Designing a minibinder against a plant glycogen-binding domain

The starting design is a helical minibinder of 63 residues, and modelling finds no convincing way for it to sit on its target, an AMP-activated protein kinase glycogen-binding domain-containing protein from flowering plants (Mesangiospermae). All structures and outcomes here are computed predictions, untested by experiment.

Target sequence: MSDLQTKAEAEISKAQKLISEKDAELQAAEGSLSGLEEVQIQYFGEGEIVEVSGSFNGWHQRIKMYPQPSSSITDPKASRNSRLWSTVLWLYPGTYEIKFIVDGHWRIDPQRESVTKGTICNNILRVDK

Starting design: LKELLKQLKKLASSSDQKSQRLGNFGIQILVKAEENGDDGDDDEKEEQILLPIYVFMRRISRN

Backbone model:
Amino acid sequence: MSDLQTKAEAEISKAQKLISEKDAELQAAEGSLSGLEEVQIQYFGEGEIVEVSGSFNGWHQRIKMYPQPSSSITDPKASRNSRLWSTVLWLYPGTYEIKFIVDGHWRIDPQRESVTKGTICNNILRVDK
Amino acid sequence: LKELLKQLKKLASSSDQKSQRLGNFGIQILVKAEENGDDGDDDEKEEQILLPIYVFMRRISRN
Repeated sequence: MSDLQTKAEAEISKAQKLISEKDAELQAAEGSLSGLEEVQIQYFGEGEIVEVSGSFNGWHQRIKMYPQPSSSITDPKASRNSRLWSTVLWLYPGTYEIKFIVDGHWRIDPQRESVTKGTICNNILRVDK
Repeated sequence: LKELLKQLKKLASSSDQKSQRLGNFGIQILVKAEENGDDGDDDEKEEQILLPIYVFMRRISRN
């Protein structure tokens, strides 16, 4: 009479322990994201394809940037084909080196802080908090 | 971990913005883990990388 009920209670207890263990793992992982900041990277310039790469991912990937909707509106001071390009990254606080790729050519943003090491020049991205 | 990096790069090259952000975040976490770690247990290291990626995925899915 009670064998099925006893087995069901054991399975429920086992499931409850597993759920509790997974909750603790998720809570710890949530804590590991503490300090992660949403960071907007912008580039102003001409081009058809604009990307950014940097030390934040070990220069492993070029991240595509997109023209902002407001950049579709002609700025009287901007050149005819200049646009404001943007992308969003999630980064921990720190200092990173970044560089842009405009139509396959590496570029720095002259309005952004940069560092030169020999023949290599990169922009600086600072993430506070 | 090389196979994980390959999969993350594939995800980061996706046309879907959420997939792209997830892939880029995953690469960032993997690079950070390699800077701190040596050739430890690959399974344990992979779990250390995958769980924060999963939590990040849930965070961006709410937006």

Each candidate mutates the running best, initially the starting design. Mutated residues are always the binder's.

1. Is changing leucine 1 to methionine, in a loop, together with proline 52 to isoleucine, in helix 3, harmful or helpful? Neither old residue has a defined partner. Result: Very helpful, the prediction suggests, and this becomes the running best. Ile52 rests against target Ala29, while Met1 finds no lasting contact. Removing proline may steady the helix, but neither mutation is tried alone.

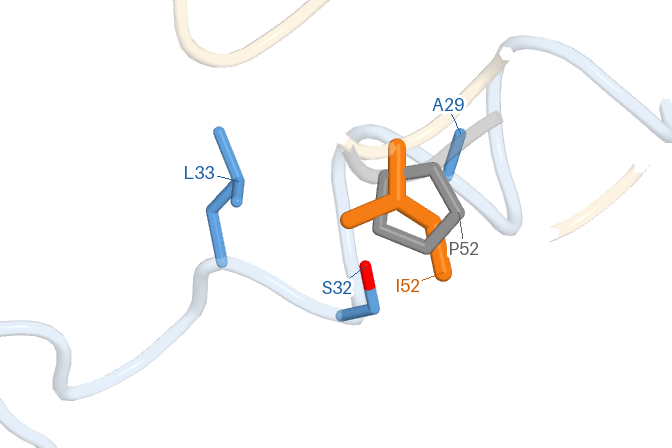
Proline 52 to isoleucine near target Ala29, Ser32 and Leu33, with the old side chain gray, the new one orange and target residues blue. Dashes in these pictures mark polar contacts in a single prediction; some don't hold up in repeat predictions, and the text doesn't count them.

2. Lys9, in helix 1, lies against target His60. With lysine 9 to glutamine, does the binder become less sticky? Result: No, it is predicted to be about equally sticky, and the running best stays. Gln9 hydrogen bonds to the target's His60 backbone and touches Gln61, without evident benefit.

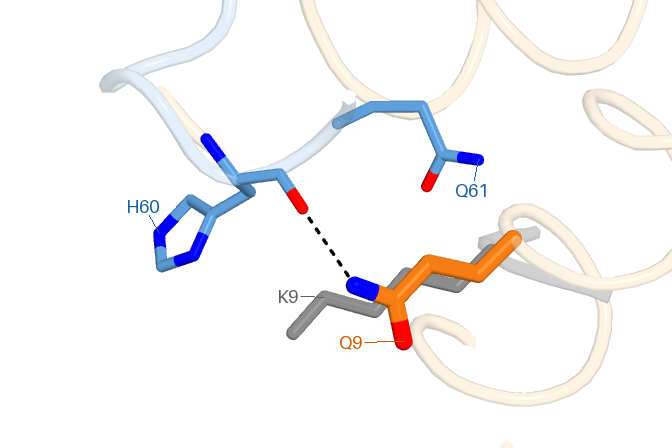
Lysine 9 to glutamine, with target His60 and Gln61.

3. Leu5, in helix 1, grazes target His60. Tighter or looser binding after leucine 5 to methionine? Result: Neither, really, in the model, so Leu5 stays. Met5 has no persistent partner, suggesting that the glancing contact matters little.

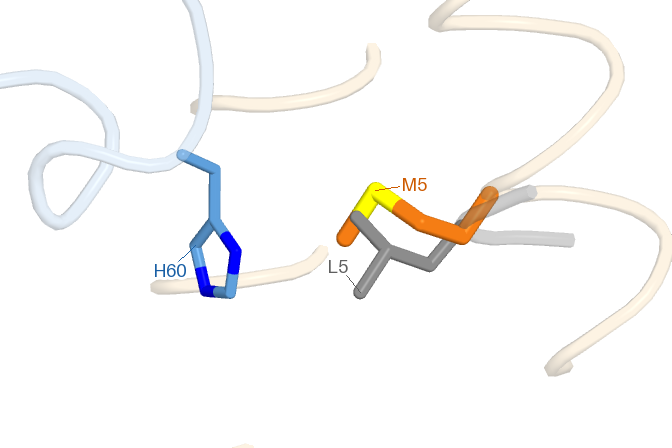
Leucine 5 to methionine, with target His60.

4. Arg21, in helix 2, leans on target Val88. Gain, loss or no change from arginine 21 to glutamine? Result: A predicted gain, and the mutation is kept. Gln21 retains Val88 and adds packing and a hydrogen bond with target Trp90. Binder Gln20 gains target Ile63 and Thr87, and binder Asn24 gains target Phe56, though binder Val31 leaves target Asn57. The shorter, neutral side chain may seat helix 2 better against the target's strand.

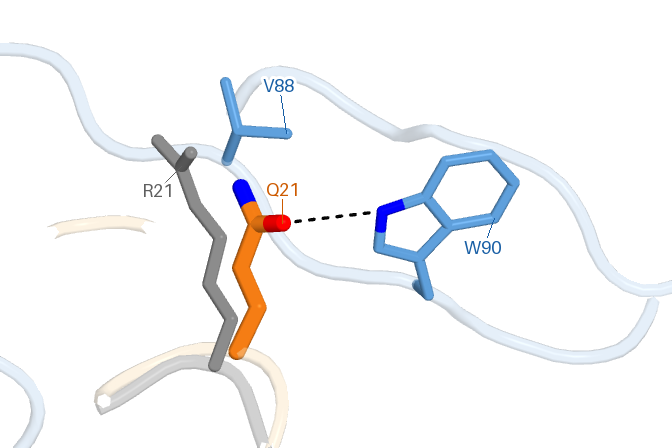
Arginine 21 to glutamine, with target Val88 and Trp90.

5. Ile60, in helix 3, contacts target Trp90. Would the isoleucine 60 to leucine variant be preferred over the running best? Result: No; neither is predicted to bind better, so Ile60 remains. Leucine meets the same ring, which seems to accept either hydrophobic shape.

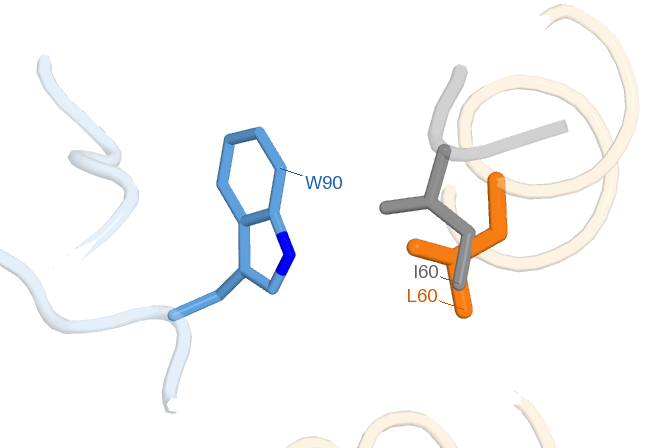
Isoleucine 60 to leucine, with target Trp90.

6. Lys9 now rests on target Gln61 and makes a backbone hydrogen bond with it. Does the lysine 9 to glutamine variant bind less well than the present running best? Result: No, it is predicted to bind better and is carried forward. Gln9 again bonds to the target's His60 backbone and touches Gln61, while binder Gln21 gains a hydrogen bond to the target's Val88 backbone. Since this mutation was neutral earlier, its value appears to depend on Gln21.

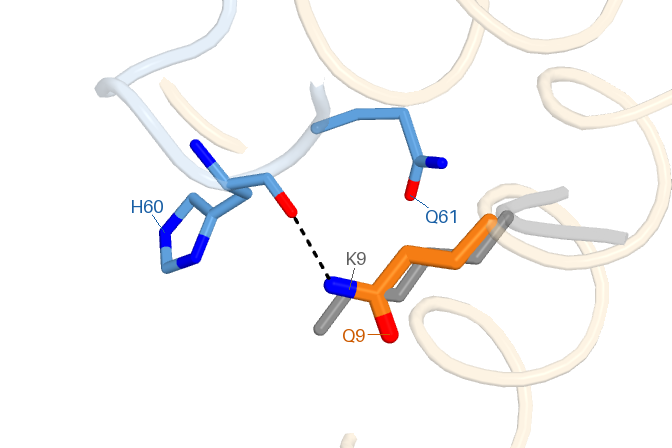
Lysine 9 to glutamine, with target His60 and Gln61.

7. Gln48, in helix 3, has no regular target partner. Is glutamine 48 to lysine harmful or helpful? Result: Neither, by the prediction, and it is not kept. Lys48 also stays clear of the target, so its charge probably has little to act on.

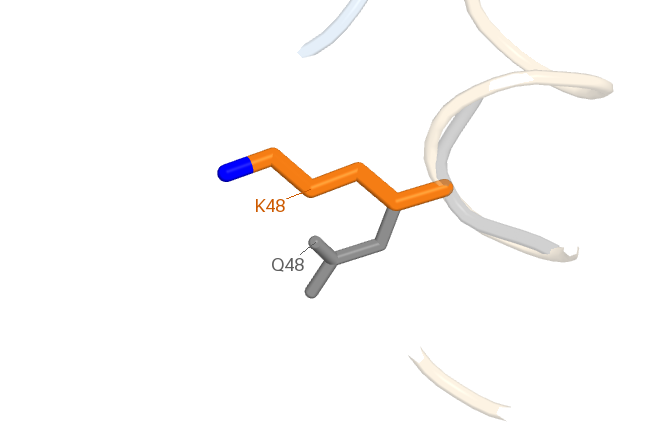
Glutamine 48 to lysine, with no target residue close enough to draw.

8. Leu8, in helix 1, makes no lasting target contact. With leucine 8 to phenylalanine, does the binder become less sticky? Result: No, modelled stickiness is about equal, and Leu8 stays. The larger ring finds no target surface to cover.

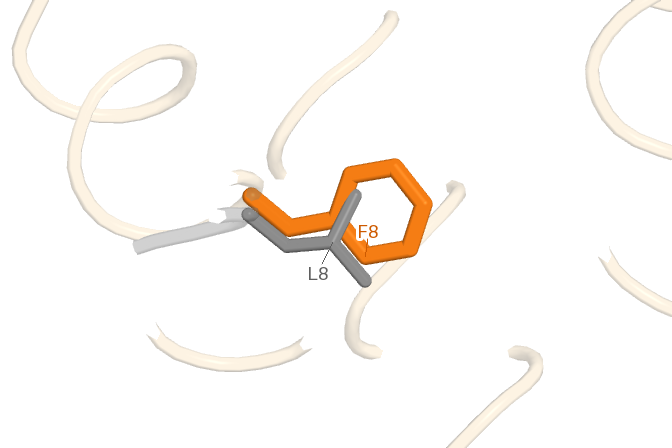
Leucine 8 to phenylalanine, with no target residue close enough to draw.

9. Ser13, in helix 1, hydrogen bonds to target Gln61; Lys32, in helix 2, has no settled partner. Tighter or looser binding after serine 13 to asparagine plus lysine 32 to arginine? Result: Looser, as modelled, so both are dropped. Asn13 keeps the bond and Arg32 reaches target Tyr92. However, binder Gln20 loses target Ile63 and Thr87, and binder Gln21 its bond to target Val88, suggesting that helix 2 shifts.

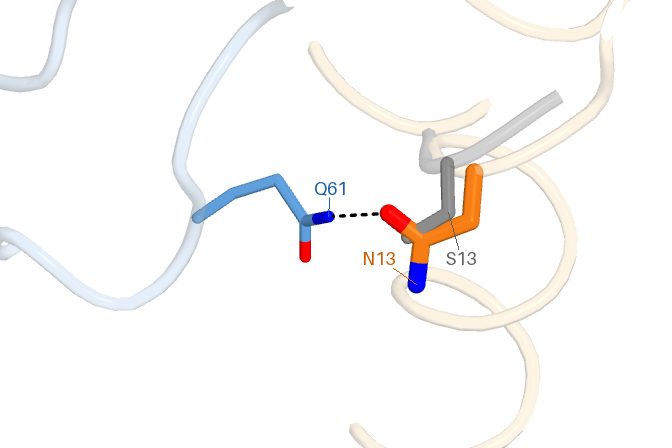
Serine 13 to asparagine, with target Gln61.

10. Ser13 bonds to target Gln61, while Asp39, in a loop, has no stable contact. Gain, loss or no change from serine 13 to asparagine with aspartate 39 to proline? Result: A predicted loss, and the running best stands. Asn13 holds Gln61 and Pro39 finds no partner, but binder Gln9 loses its bond to target His60, and binder Gln20 again releases target Ile63 and Thr87. Either mutation could be responsible.

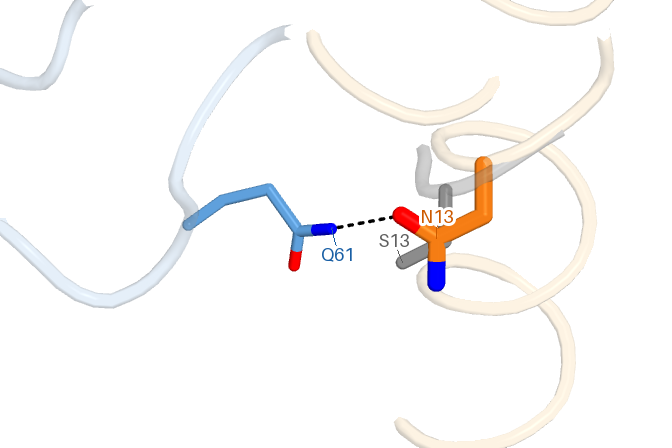
Serine 13 to asparagine, with target Gln61.

11. Gln9 engages target His60 and Gln61; Ile29, in helix 2, brushes target Tyr92. Would glutamine 9 to asparagine with isoleucine 29 to leucine be preferred? Result: No, the running best is expected to bind better and remains. Asn9 bonds to Gln61 instead, perhaps being too short for the His60 backbone, and Leu29 loses touch. Binder Ser13, Gln20 and Gln21 also lose hydrogen bonds; the two mutations' effects cannot be separated.

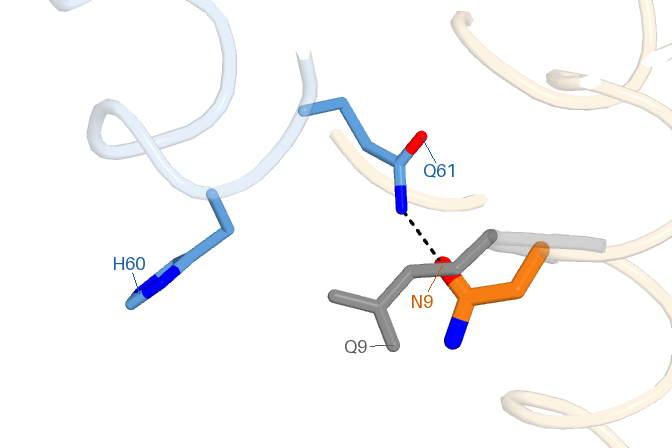
Glutamine 9 to asparagine, with target His60 and Gln61.

12. Gln9 bonds to the target's His60 backbone and lies on Gln61. Does the glutamine 9 to proline variant bind less well? Result: Yes, less well in the prediction, so Gln9 stays. Pro9 only skims Gln61. Proline cannot donate a hydrogen bond and may also distort helix 1.

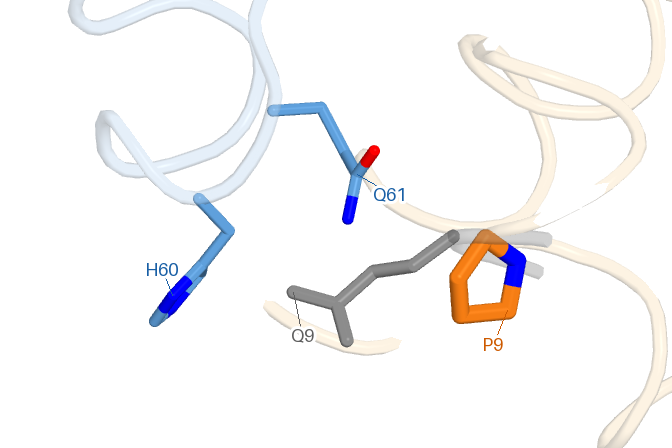
Glutamine 9 to proline, with target His60 and Gln61.

13. Gln9 bonds to target His60, and both it and Ala12, in helix 1, touch target Gln61. Is glutamine 9 to tyrosine with alanine 12 to threonine harmful or helpful? Result: Very harmful, the model indicates, and neither is kept. Tyr9 contacts Gln61 without the His60 bond, and Thr12 hardly reaches Gln61. Binder Ser13 and Gln21 lose hydrogen bonds too. The combined bulk may push helix 1 off this target loop.

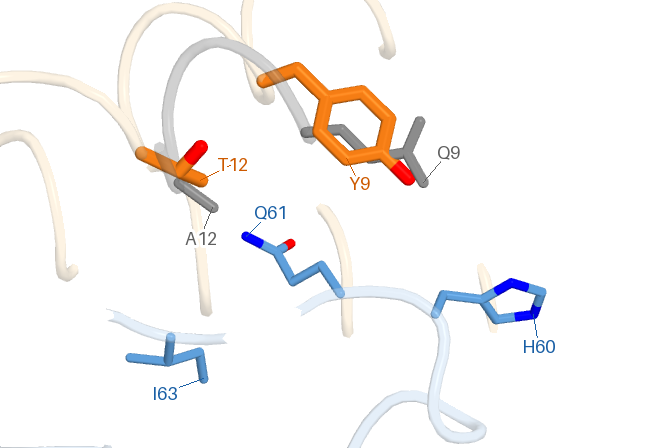
Glutamine 9 to tyrosine and alanine 12 to threonine, with target His60, Gln61 and Ile63.

14. Val55, in helix 3, sits against target Glu30 and Leu33. With valine 55 to lysine, does the binder become less sticky? Result: Yes, far less sticky by prediction, so Val55 stays. Lys55 forms a salt bridge with Glu30 and touches target Ala29 and Leu33, while binder Gln21 loses its bond to target Val88. Fitting a long, charged side chain into this largely hydrophobic patch probably costs more than the bridge repays.

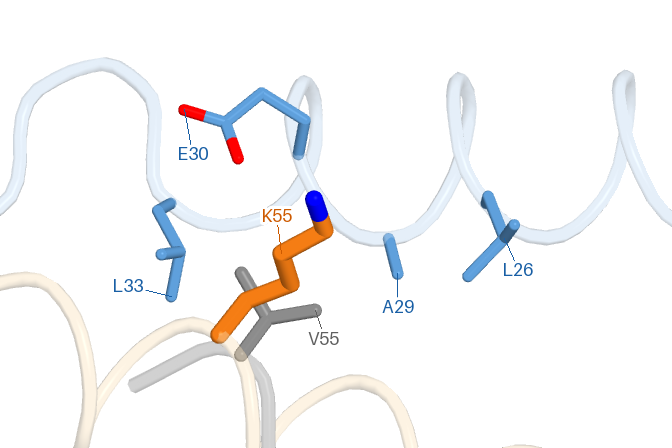
Valine 55 to lysine, with target Leu26, Ala29, Glu30 and Leu33.

15. Gln17, in helix 2, has no consistent partner. Tighter or looser binding after glutamine 17 to methionine? Result: Neither, really, as computed, and Gln17 remains. Met17 reaches target Tyr66, a contact perhaps too peripheral to matter.

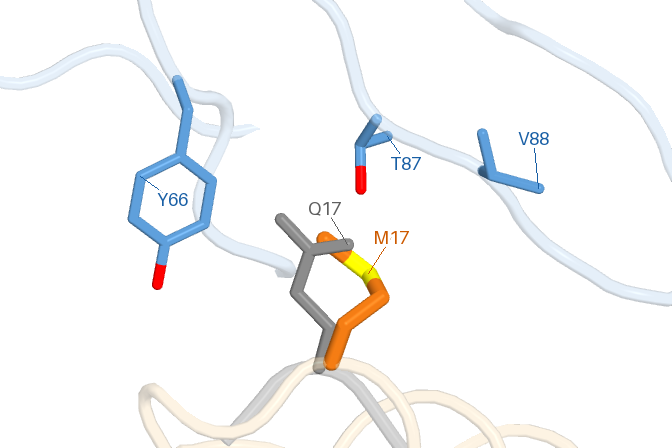
Glutamine 17 to methionine, with target Tyr66, Thr87 and Val88.

16. Binder Phe56, in helix 3, nestles among target Leu33, Leu36 and Trp90. Gain, loss or no change from phenylalanine 56 to tryptophan? Result: A large predicted loss, and it is discarded. Trp56 keeps Leu33 and Trp90 but loses Leu36. Binder Gln9 and Gln20 also shed contacts, while others form elsewhere. The bigger ring probably fits poorly and displaces the binder.

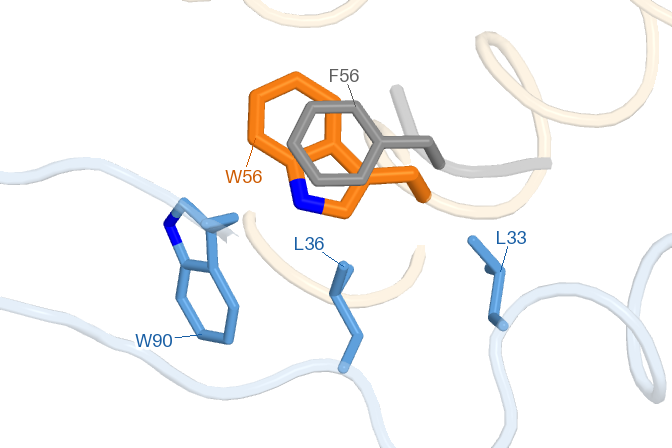
Phenylalanine 56 to tryptophan, with target Leu33, Leu36 and Trp90.

17. Ser13 bonds to target Gln61; Gln28, in helix 2, touches target Phe56 and bonds to the target's Trp90 backbone. Would serine 13 to asparagine with glutamine 28 to isoleucine be preferred? Result: No; predicted binding is about the same, so the running best holds. Asn13 keeps its bond, and Ile28 lies against target Phe56, Asn57 and Leu91. Binder Gln20 trades target Ile63 and Thr87 for a bond to target Tyr66. New packing may offset the lost contacts.

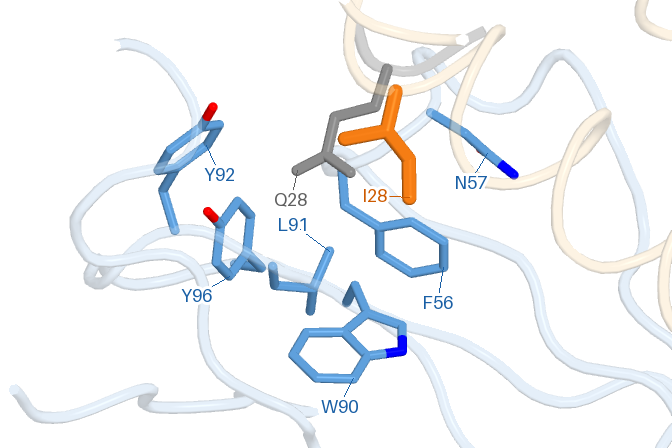
Glutamine 28 to isoleucine, with target Phe56, Asn57, Trp90, Leu91 and Tyr92.

18. Leu5 grazes target His60, and Val55 touches target Glu30 and Leu33. Does the variant with leucine 5 to phenylalanine and valine 55 to proline bind less well? Result: Yes, less well according to the model, and both are dropped. Phe5 settles against His60, but Pro55 loses Leu33, binder Leu51 leaves target Ala29, and binder Gln9 and Gln21 lose their bonds to the target backbone. Proline may bend helix 3, though its effect is not isolated.

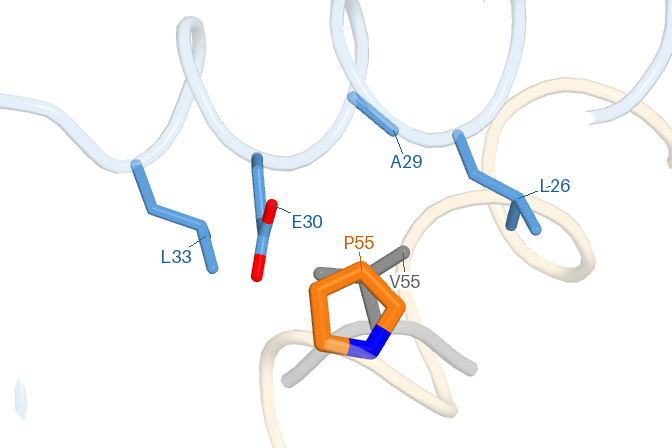
Valine 55 to proline, with target Leu26, Ala29, Glu30 and Leu33.

The overall best is candidate 6, carrying leucine 1 to methionine, lysine 9 to glutamine, arginine 21 to glutamine and proline 52 to isoleucine. Its interface is confidently modelled, and its predicted binding is far better than the starting design's.

Final design: MKELLKQLQKLASSSDQKSQQLGNFGIQILVKAEENGDDGDDDEKEEQILLIIYVFMRRISRN

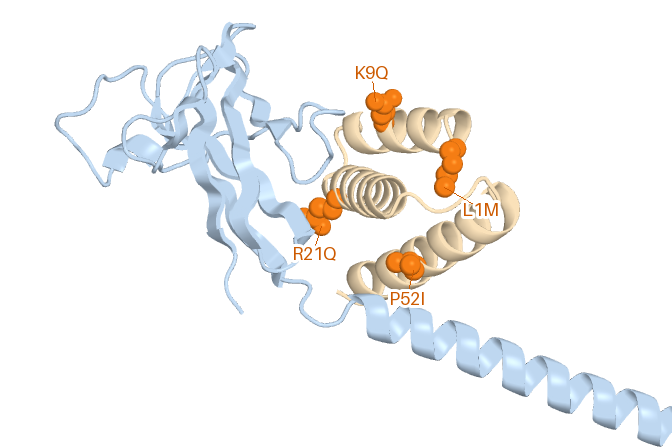
The final complex, with the target pale blue, the binder pale orange and side chains that differ from the start as orange spheres.

The predictions favor a binder with a hydrophobic face on helix 3. Its Leu51, Ile52 and Val55 cover the target helix from Glu25 to Leu33, while its Phe56 fits among target Leu33, Leu36 and Trp90. Binder position 60 accepts isoleucine or leucine against that same tryptophan.

Elsewhere they favor neutral polar side chains. Binder Gln9 and Gln21 bond to the target backbone at His60 and Val88, and the binder's small Ala12 and Ser13 meet target Gln61. Binder Gln20, Asn24 and Gln28 add hydrogen bonds to target Thr87, Asn57 and Trp90, although the Gln28 bond appears replaceable by packing.

They disfavor lysine at binder position 55, tryptophan at 56 and proline at 9. Proline within helix 3 and added bulk at 9 and 12 are also suspect, though seen only in paired mutations. The single changes at 5, 8, 17 and 48, at or beyond the interface's edge, make little predicted difference.